A threonine on the side of a helix marks the middle of today's binding site. It belongs to our target, the T6SS transcription factor RovC-like DNA binding domain-containing protein from Alphaproteobacteria, and our binder is a 125-residue nanobody. Every structure and outcome here is predicted by a structural model, so take them as plausible but unconfirmed by experiment.

Here is the target, possibly one domain of the full protein: MADQIAEDFADVPPKNDFVTDYDRQHLKLYARLLDAEADGAPLAEIVKVLFGIDAENEPERAQRLHAGHLGRARWMTENGYRSLIAG

And here is the starting nanobody, numbered straight along its chain: EVQLVESGGGVVQPGRSLRLSCAASGFTFSNYAMHWVRQAPGKGLEWIGNIKVDGKTNYNPSLKSLVTISRDDSTNTLYLQMNSLRAEDTAIYYCARVTFGYDDSSDSWGEKLSWGKGTLVTVSS

Modelled complex:
């Protein structure tokens, strides 16, 4: 139903020092990425399942999608300390 | 289920050093950044620092010269080394993991915080 919306995901998330609207719309994707990485899933499987990208056909895009979104997910877990002290 | 168990606290004289430990279970420790926070009596939470998956650290600037965070991924253990302890370092010390989860009560995704019961450090002359 929403597969025609071009912004289902960007190739690389916005890299702000604050949580963006893109981040809030993709928390499920970030959680699935962290879980897949923790499970040791191979990159080709991750990008196929989560982004619909064939890593053999689009190897550079697959690497950017995975690294960018995983990096952003990690950034959010590293910067969550702002929530811990925001009280 | 995620468990974080802090240990190594106790009564220590000013000027001494102390190493705290955090035993982690229920998740793949090596794939997550880990945090230390503390809460002094009658005060709010104070962030001490974190250690990333790649081993790089960030510290609260007010504590940077006094603390060192390390991790041992082979034993699923997070450490906090504290040096030159002062009375104002008296606090309950917690380790924490920040991630994301689905919250049934709000029917939405959000931050998910895991932390332990803490370990008390009392610095007393």
């Amino acid at each position: 139903m929403a597969d025609q919306i071009a912004e289902d995901f960007a190739d690389v998330p916005p890299k702000n020092d604050f949580v963006t609207d893109y981040d809030r719309q993709h928390l499920k994707l970030y959680a699935r990425l962290l879980d897949a990485e923790a499970d040791g899933a191979p990159l080709a499987e991750i990008v196929k399942v989560l982004f619909g990208i064939d890593a053999e056909n689009e190897p550079e895009r697959a690497q950017r999608l995975h690294a960018g979104h995983l990096g952003r997910a990690r950034w959010m877990t590293e910067n969550g300390y702002r929530s811990l002290i925001a009280g | 289920e995620v468990q974080l168990v802090e240990s190594g606290g106790g009564v220590v004289q000013p000027g001494r050093s102390l190493r705290l430990s955090c035993a982690a279970s229920g998740f793949t420790f090596s794939n997550y950044a880990m945090h230390w926070v503390r809460q002094a009596p009658g005060k709010g939470l104070e962030w001490i620092g974190n250690i990333k998956v790649d081993g790089k650290t960030n510290y609260n600037p007010s504590l940077k010269s006094l603390v060192t965070i390390s991790r041992d991924d082979s034993t699923n253990t997070l450490y906090l080394q504290m040096n030159s302890l002062r009375a104002e370092d008296t606090a309950i010390y917690y380790c924490a993991r920040v991630t994301f989860g689905y919250d049934d009560s709000s029917d939405s995704w959000g931050e998910k915080l895991s932390w332990g019961k803490g370990t008390l450090v009392t610095v007393s002359s």

That threonine is T77. The binder's H35 hydrogen-bonds to its backbone, and N50 does the same for the target's E78. Framework residue W47 rests against the target's Y81, while F100 and W109, in the CDR3 loop, meet the helix carrying the target's L27 and A31. Each design is built on, and compared with, the best so far, which I call the reference. All swaps are in the binder.

We begin with V98I, in CDR3, where the valine touches the target's T77. This swap is expected to enhance affinity, and the design becomes our reference. Isoleucine keeps T77 and also reaches G80, Y81 and L84, while the binder's F100 picks up the target's A73. One extra carbon probably lets the side chain fill nonpolar space beyond valine's reach.

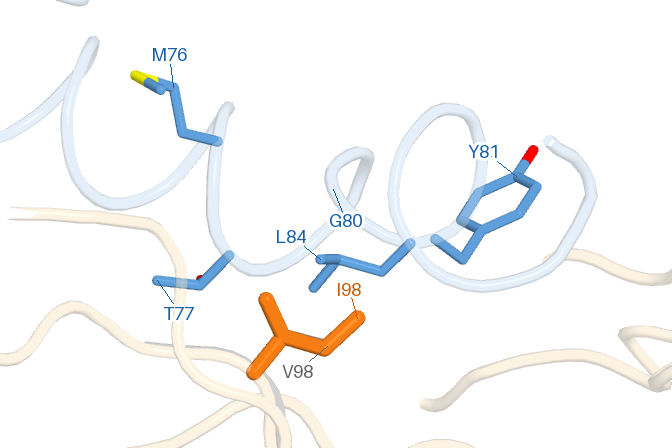
V98I is shown with the old side chain in gray, the new one in orange, and target residues M76, T77, G80, Y81 and L84 in blue. In every panel, a dashed line is a polar contact in that particular model; only those that persist from model to model count as bonds in the text.

Now take N31K+T99F. In CDR1, N31 lies against the target's A38, and in CDR3, T99 just grazes T77. Together they are expected to reduce affinity sharply, so we keep the reference. The model cannot place this binder with confidence, which leaves no contacts to interpret, and this design alone cannot tell us which swap is responsible.

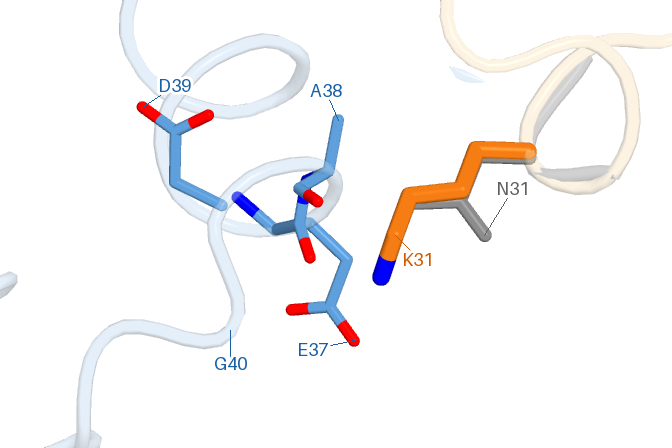
N31K is shown near target residues E37, A38, D39 and G40, with the variant superimposed on the earlier design's pose.

Further along CDR3 comes E111F. The glutamate hydrogen-bonds to the target's S83 and leans on L84. Trading it for phenylalanine is expected to enhance affinity greatly, and we carry the swap forward with V98I. The ring lies across the target's V19, M76, G80, S83 and L84. Elsewhere, the binder's T28 gains a hydrogen bond to the backbone of the target's A38, and F100 lets go of A73. Glycine has no side chain, so G80 probably leaves a hollow among greasy neighbours, which a flat ring suits better than a charged group.

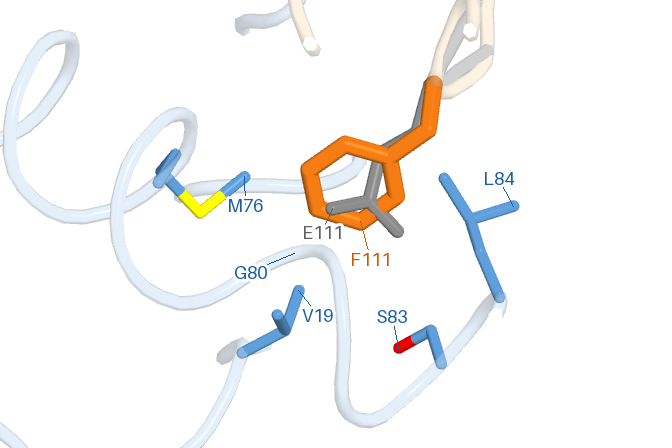
E111F is shown with target residues V19, M76, G80, S83 and L84.

Consider I98L+W109Y. In the reference, I98 contacts the target's G80, Y81 and L84, and W109 covers L27, K28 and A31. This pair is expected to reduce affinity, and neither swap is kept. Leucine touches T77 and G80 but gives up Y81 and L84, while tyrosine keeps the tryptophan's partners. The binder's T28 loses its hydrogen bond, and N31 and V37 come away from the target's A38 and I85, respectively. The shifted branch or the smaller ring could each cost some packing.

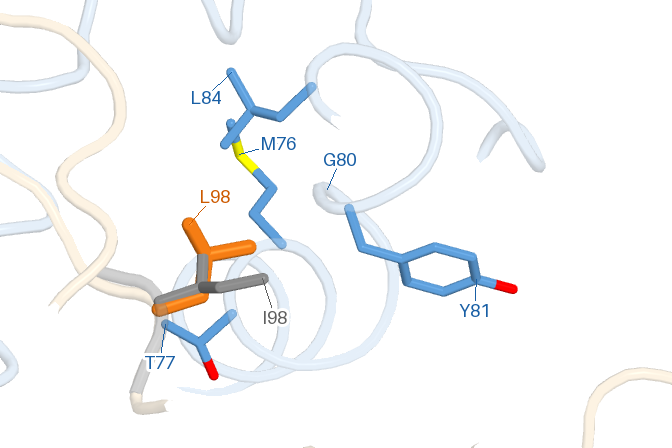
I98L is shown with target residues M76, T77, G80, Y81 and L84.

Next is T99F by itself, replacing the threonine that brushes the target's T77. It is expected to reduce affinity by a wide margin, and the reference stands. The phenylalanine finds no lasting contact with the target. Meanwhile T28 loses its hydrogen bond, I98 loses the target's G80, and F111 loses S83. My reading is that the bulky ring disturbs the loop between I98 and F100, which could also account for N31K+T99F.

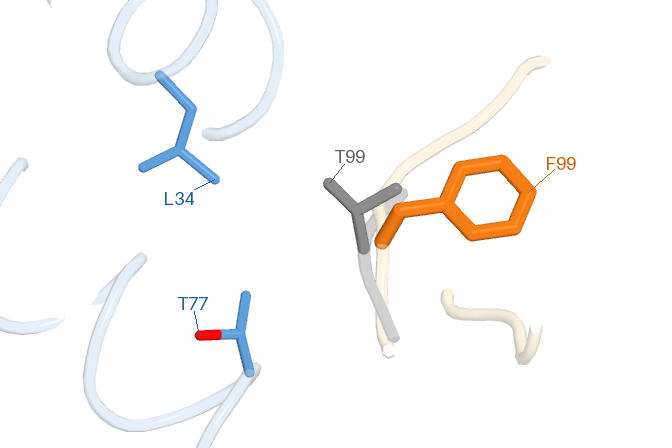
T99F is shown beside target residues L34 and T77.

Over in CDR2, N58K replaces an asparagine that has no stable partner on the target. Affinity is expected to stay about the same, so the reference does too. The lysine hydrogen-bonds to the target's N79, but it also comes close to R82, another positive charge. The bond and the repulsion may roughly cancel.

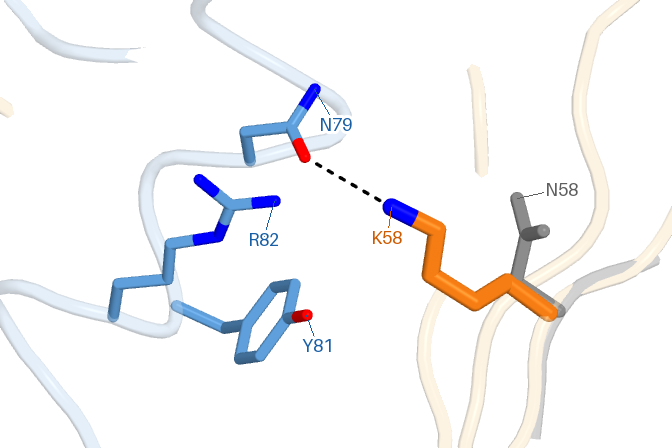
N58K is shown with target residues N79, Y81 and R82.

With A33K+F100W, we change two loops. A33, in CDR1, only skims the target's T77 and E78, whereas F100 sits among L27, Y30, A31, L34, M76 and T77. The combination is expected to reduce affinity severely and is set aside. No reliable binding arrangement emerges, so contacts cannot explain the result. Both new side chains are larger, and crowding at either position is possible.

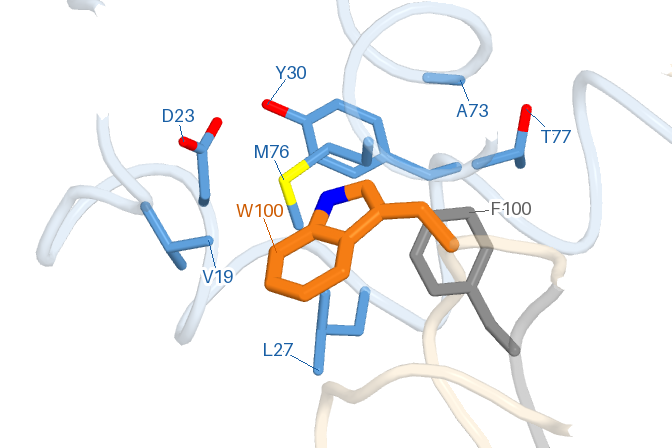
F100W is shown among target residues including L27, Y30, A73, M76 and T77, with the variant superimposed on the earlier design's pose.

F111Y adds a hydroxyl to the ring that covers the target's V19, M76, G80, S83 and L84. Here we expect essentially unchanged affinity, and phenylalanine stays. Tyrosine drops V19, holds the rest and hydrogen-bonds to the backbone of M76, while the binder's N31 gains a bond to the backbone of the target's E37. Polar groups must shed water to form such bonds, which may be why they bring no net benefit.

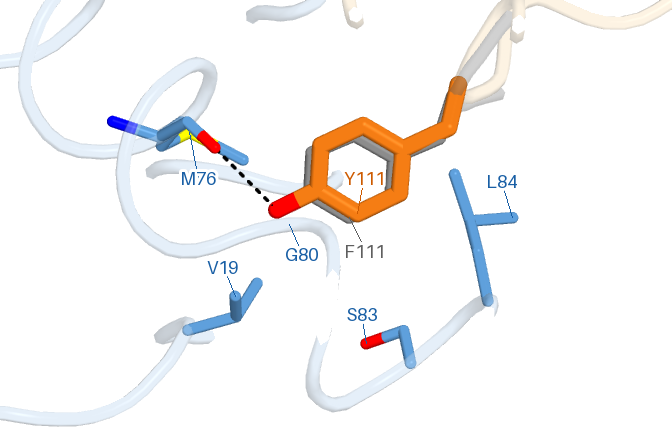
F111Y is shown against target residues V19, M76, G80, S83 and L84.

F111L puts a branched side chain in place of that same ring, over the same target patch. This design is expected to reduce affinity, so we leave it. Leucine retains only M76 and L84, although I98 now touches the target's T77 and F100 touches A73. Being hydrophobic is apparently not enough here: spanning the surface over G80 seems to take the breadth of an aromatic ring.

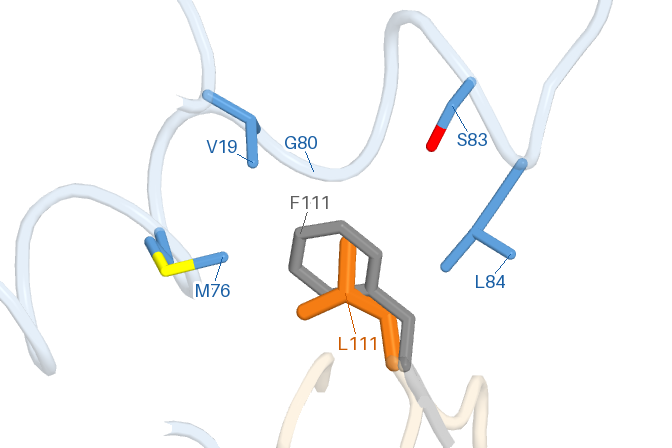
F111L is shown with target residues V19, M76, G80, S83 and L84.

F100L makes the same exchange at the phenylalanine lying between the target's L27, Y30, A31 and L34 on one side and M76 and T77 on the other. The swap is expected to reduce affinity, and the reference holds. Leucine reaches only Y30, A31 and L34. Farther off, T28 loses its hydrogen bond, V37 parts from the target's I85, and F111 from V19. Leucine is probably too small to bridge the two helices.

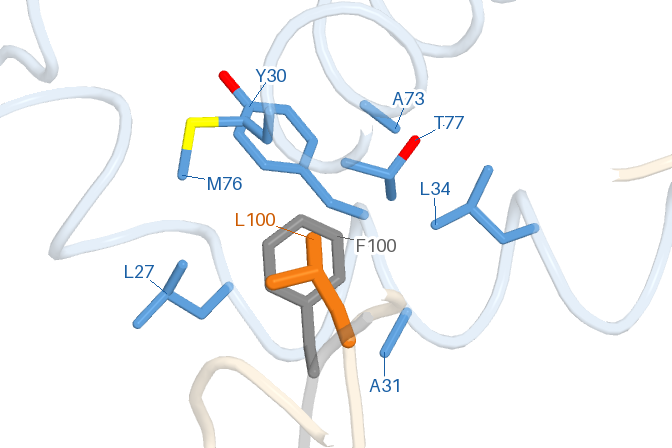
F100L is shown among target residues L27, Y30, A31, L34, A73, M76 and T77.

What about F100Y, at that same position between the helices? It is expected to reduce affinity, so we keep phenylalanine. Tyrosine preserves all the old partners, touches the target's A73 and hydrogen-bonds to its backbone. Yet T28 loses its own bond, I98 loses the target's G80, and F111 loses S83. Making room for the hydroxyl may nudge the whole binder, so that a local gain is paid for elsewhere.

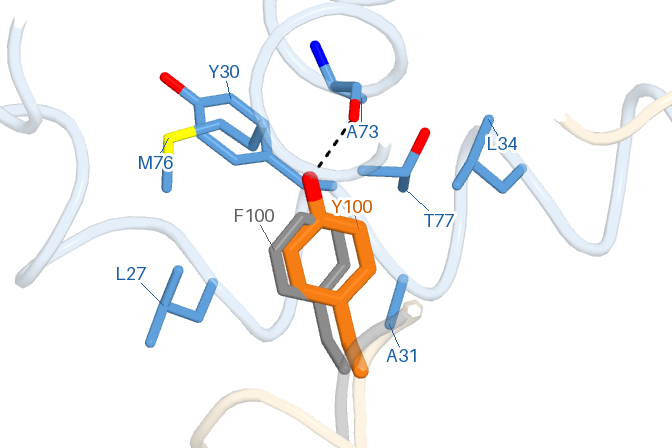
F100Y is shown with target residues L27, Y30, A31, L34, A73, M76 and T77.

Now look at N31H+I98L, with N31 starting against the target's A38 and I98 against G80, Y81 and L84. Expected affinity hardly moves, and the reference is unchanged. Histidine keeps A38, leucine again settles on T77 and G80, and F111 loses the target's S83. So leucine seems tolerable at 98 despite its shorter reach across the site, unless histidine is offsetting a cost.

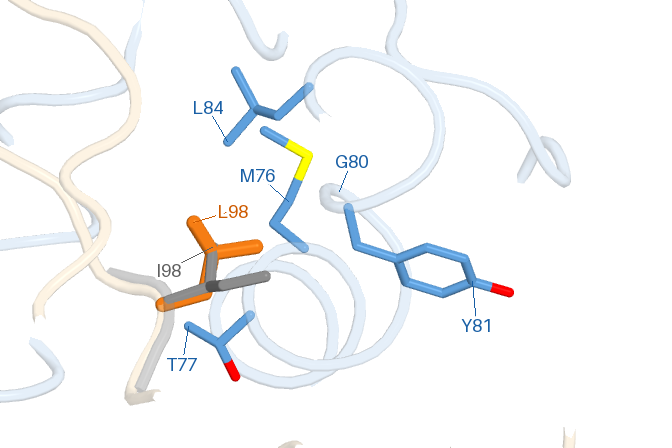
I98L is shown beside target residues M76, T77, G80, Y81 and L84.

In T28A+W109Y, the CDR1 threonine being replaced touches the target's A38 and hydrogen-bonds to its backbone, and the tryptophan covers L27, K28 and A31. We expect this design to reduce affinity, and it is not carried forward. Alanine still touches A38, without the bond, and tyrosine meets the same residues as tryptophan. The binder's N31 loses A38, while F100 gains A73. Both designs containing W109Y fall behind, which suggests that the larger ring matters, but neither isolates it.

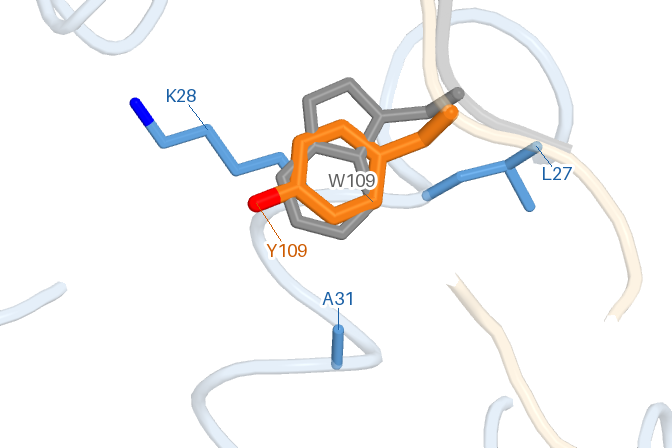
W109Y is shown with target residues L27, K28 and A31.

Also in CDR1, Y32K replaces a tyrosine resting on the target's L34. This single swap is expected to reduce affinity substantially, and the tyrosine stays. Lysine makes no persistent target contact. T28 loses its bond to A38, N31 its contact there, and I98 its contact with G80, though A33 and F100 gain the target's E78 and A73, respectively. The ring probably both covers L34 and helps hold CDR1 in position, jobs that a flexible, charged chain does poorly.

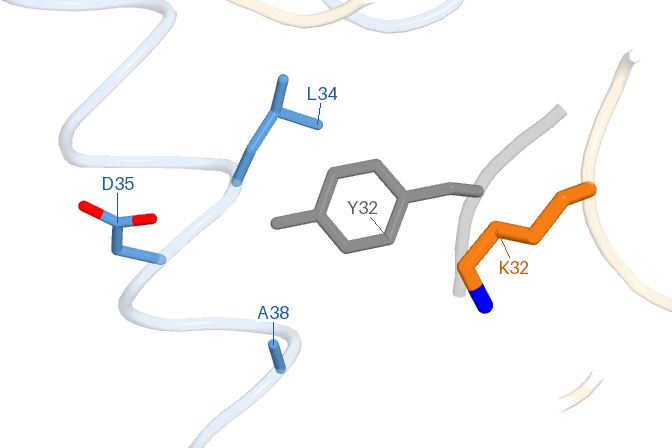
Y32K is shown near target residues L34, D35 and A38.

Next door, N31D turns the amide lying against the target's A38 into an acid. That is expected to reduce affinity, so the reference remains. Aspartate has no steady hold on the target, although the binder's A33 gains contact with E78. Since the shape barely changes, I suspect charge: the target's D35, E37 and D39 make this stretch acidic and may repel it.

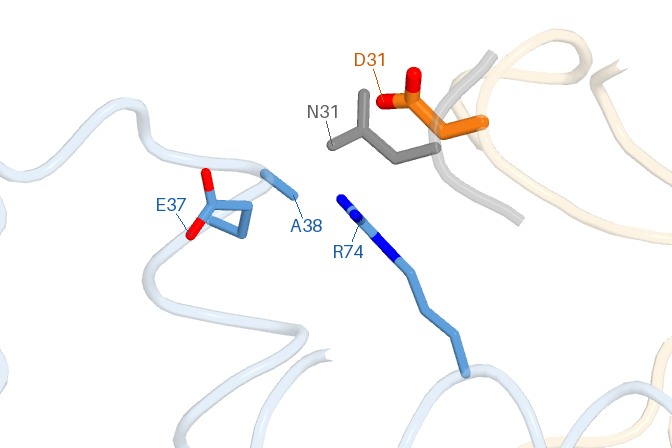
N31D is shown with target residues E37, A38 and R74.

Then we have N31K+G110K. N31 touches the target's A38, and G110, in CDR3, lightly brushes L27. The pair is expected to enhance affinity, and it becomes the reference. K31 still touches A38, K110 still only brushes L27, and T28 loses its hydrogen bond, so the contacts do not explain the gain. Positive charge near the acidic stretch may help, which would fit N31D, but we cannot credit either lysine alone. The result also points to T99F as the likelier problem in N31K+T99F.

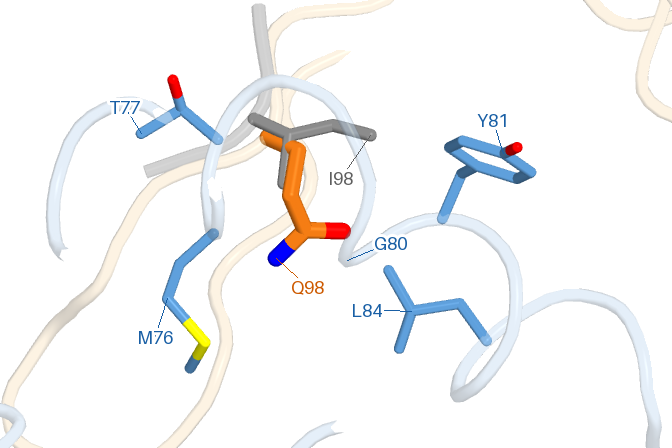
I98Q is shown with target residues M76, T77, G80, Y81 and L84.

One further comparison comes just before those lysines in the series, and is made against the reference carrying only V98I+E111F. It is N50G+I98Q, where N50 hydrogen-bonds to the backbone of the target's E78, and I98 contacts G80, Y81 and L84. This design is expected to reduce affinity heavily and is not kept. Glycine cannot make the bond, and glutamine loses Y81. T28 also loses its bond, V37 the target's I85, and F111 G80, while A33 gains E78. The missing anchor, a polar group in a greasy spot, or both may be responsible.

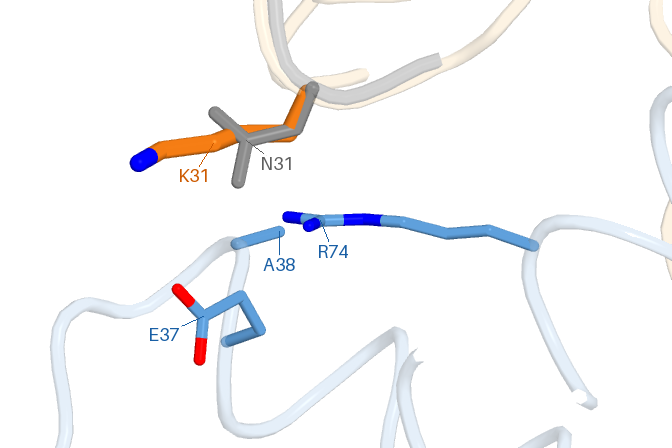
N31K is shown with target residues E37, A38 and R74.

The best design overall carries N31K+V98I+G110K+E111F, which together are expected to enhance affinity greatly over the start, and its interface is modelled with confidence.

Here is its sequence: EVQLVESGGGVVQPGRSLRLSCAASGFTFSKYAMHWVRQAPGKGLEWIGNIKVDGKTNYNPSLKSLVTISRDDSTNTLYLQMNSLRAEDTAIYYCARITFGYDDSSDSWKFKLSWGKGTLVTVSS

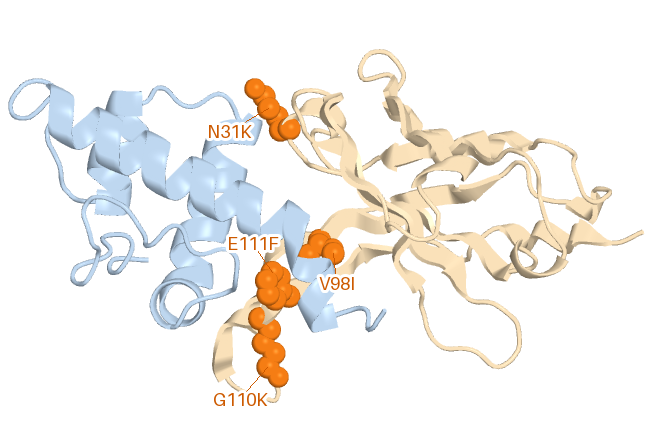
The final complex is shown with the target in pale blue, the binder in pale orange, and side chains that differ from the start as orange spheres.

So what does this target want? The predictions favor a hydrophobic CDR3 laid across its helices. That means phenylalanine at binder position 100, in preference to leucine or tyrosine, and phenylalanine or tyrosine at 111, over the target's G80. Position 98 does better with isoleucine than valine, with leucine possibly tolerated, and 109 probably prefers tryptophan. Around this core, the favored design keeps Y32 on the target's L34, H35 and N50 bonded to the backbone of T77 and E78, and framework residues V37 and W47 on I85 and Y81. Lysines at binder positions 31 and 110 are favored as a pair.

The predictions argue against a bulky ring at 99, lysine at 32, an acid at 31 or 111, and the combinations A33K+F100W and N50G+I98Q. On this surface, they reward a well-fitted nonpolar side chain more than an added hydrogen bond.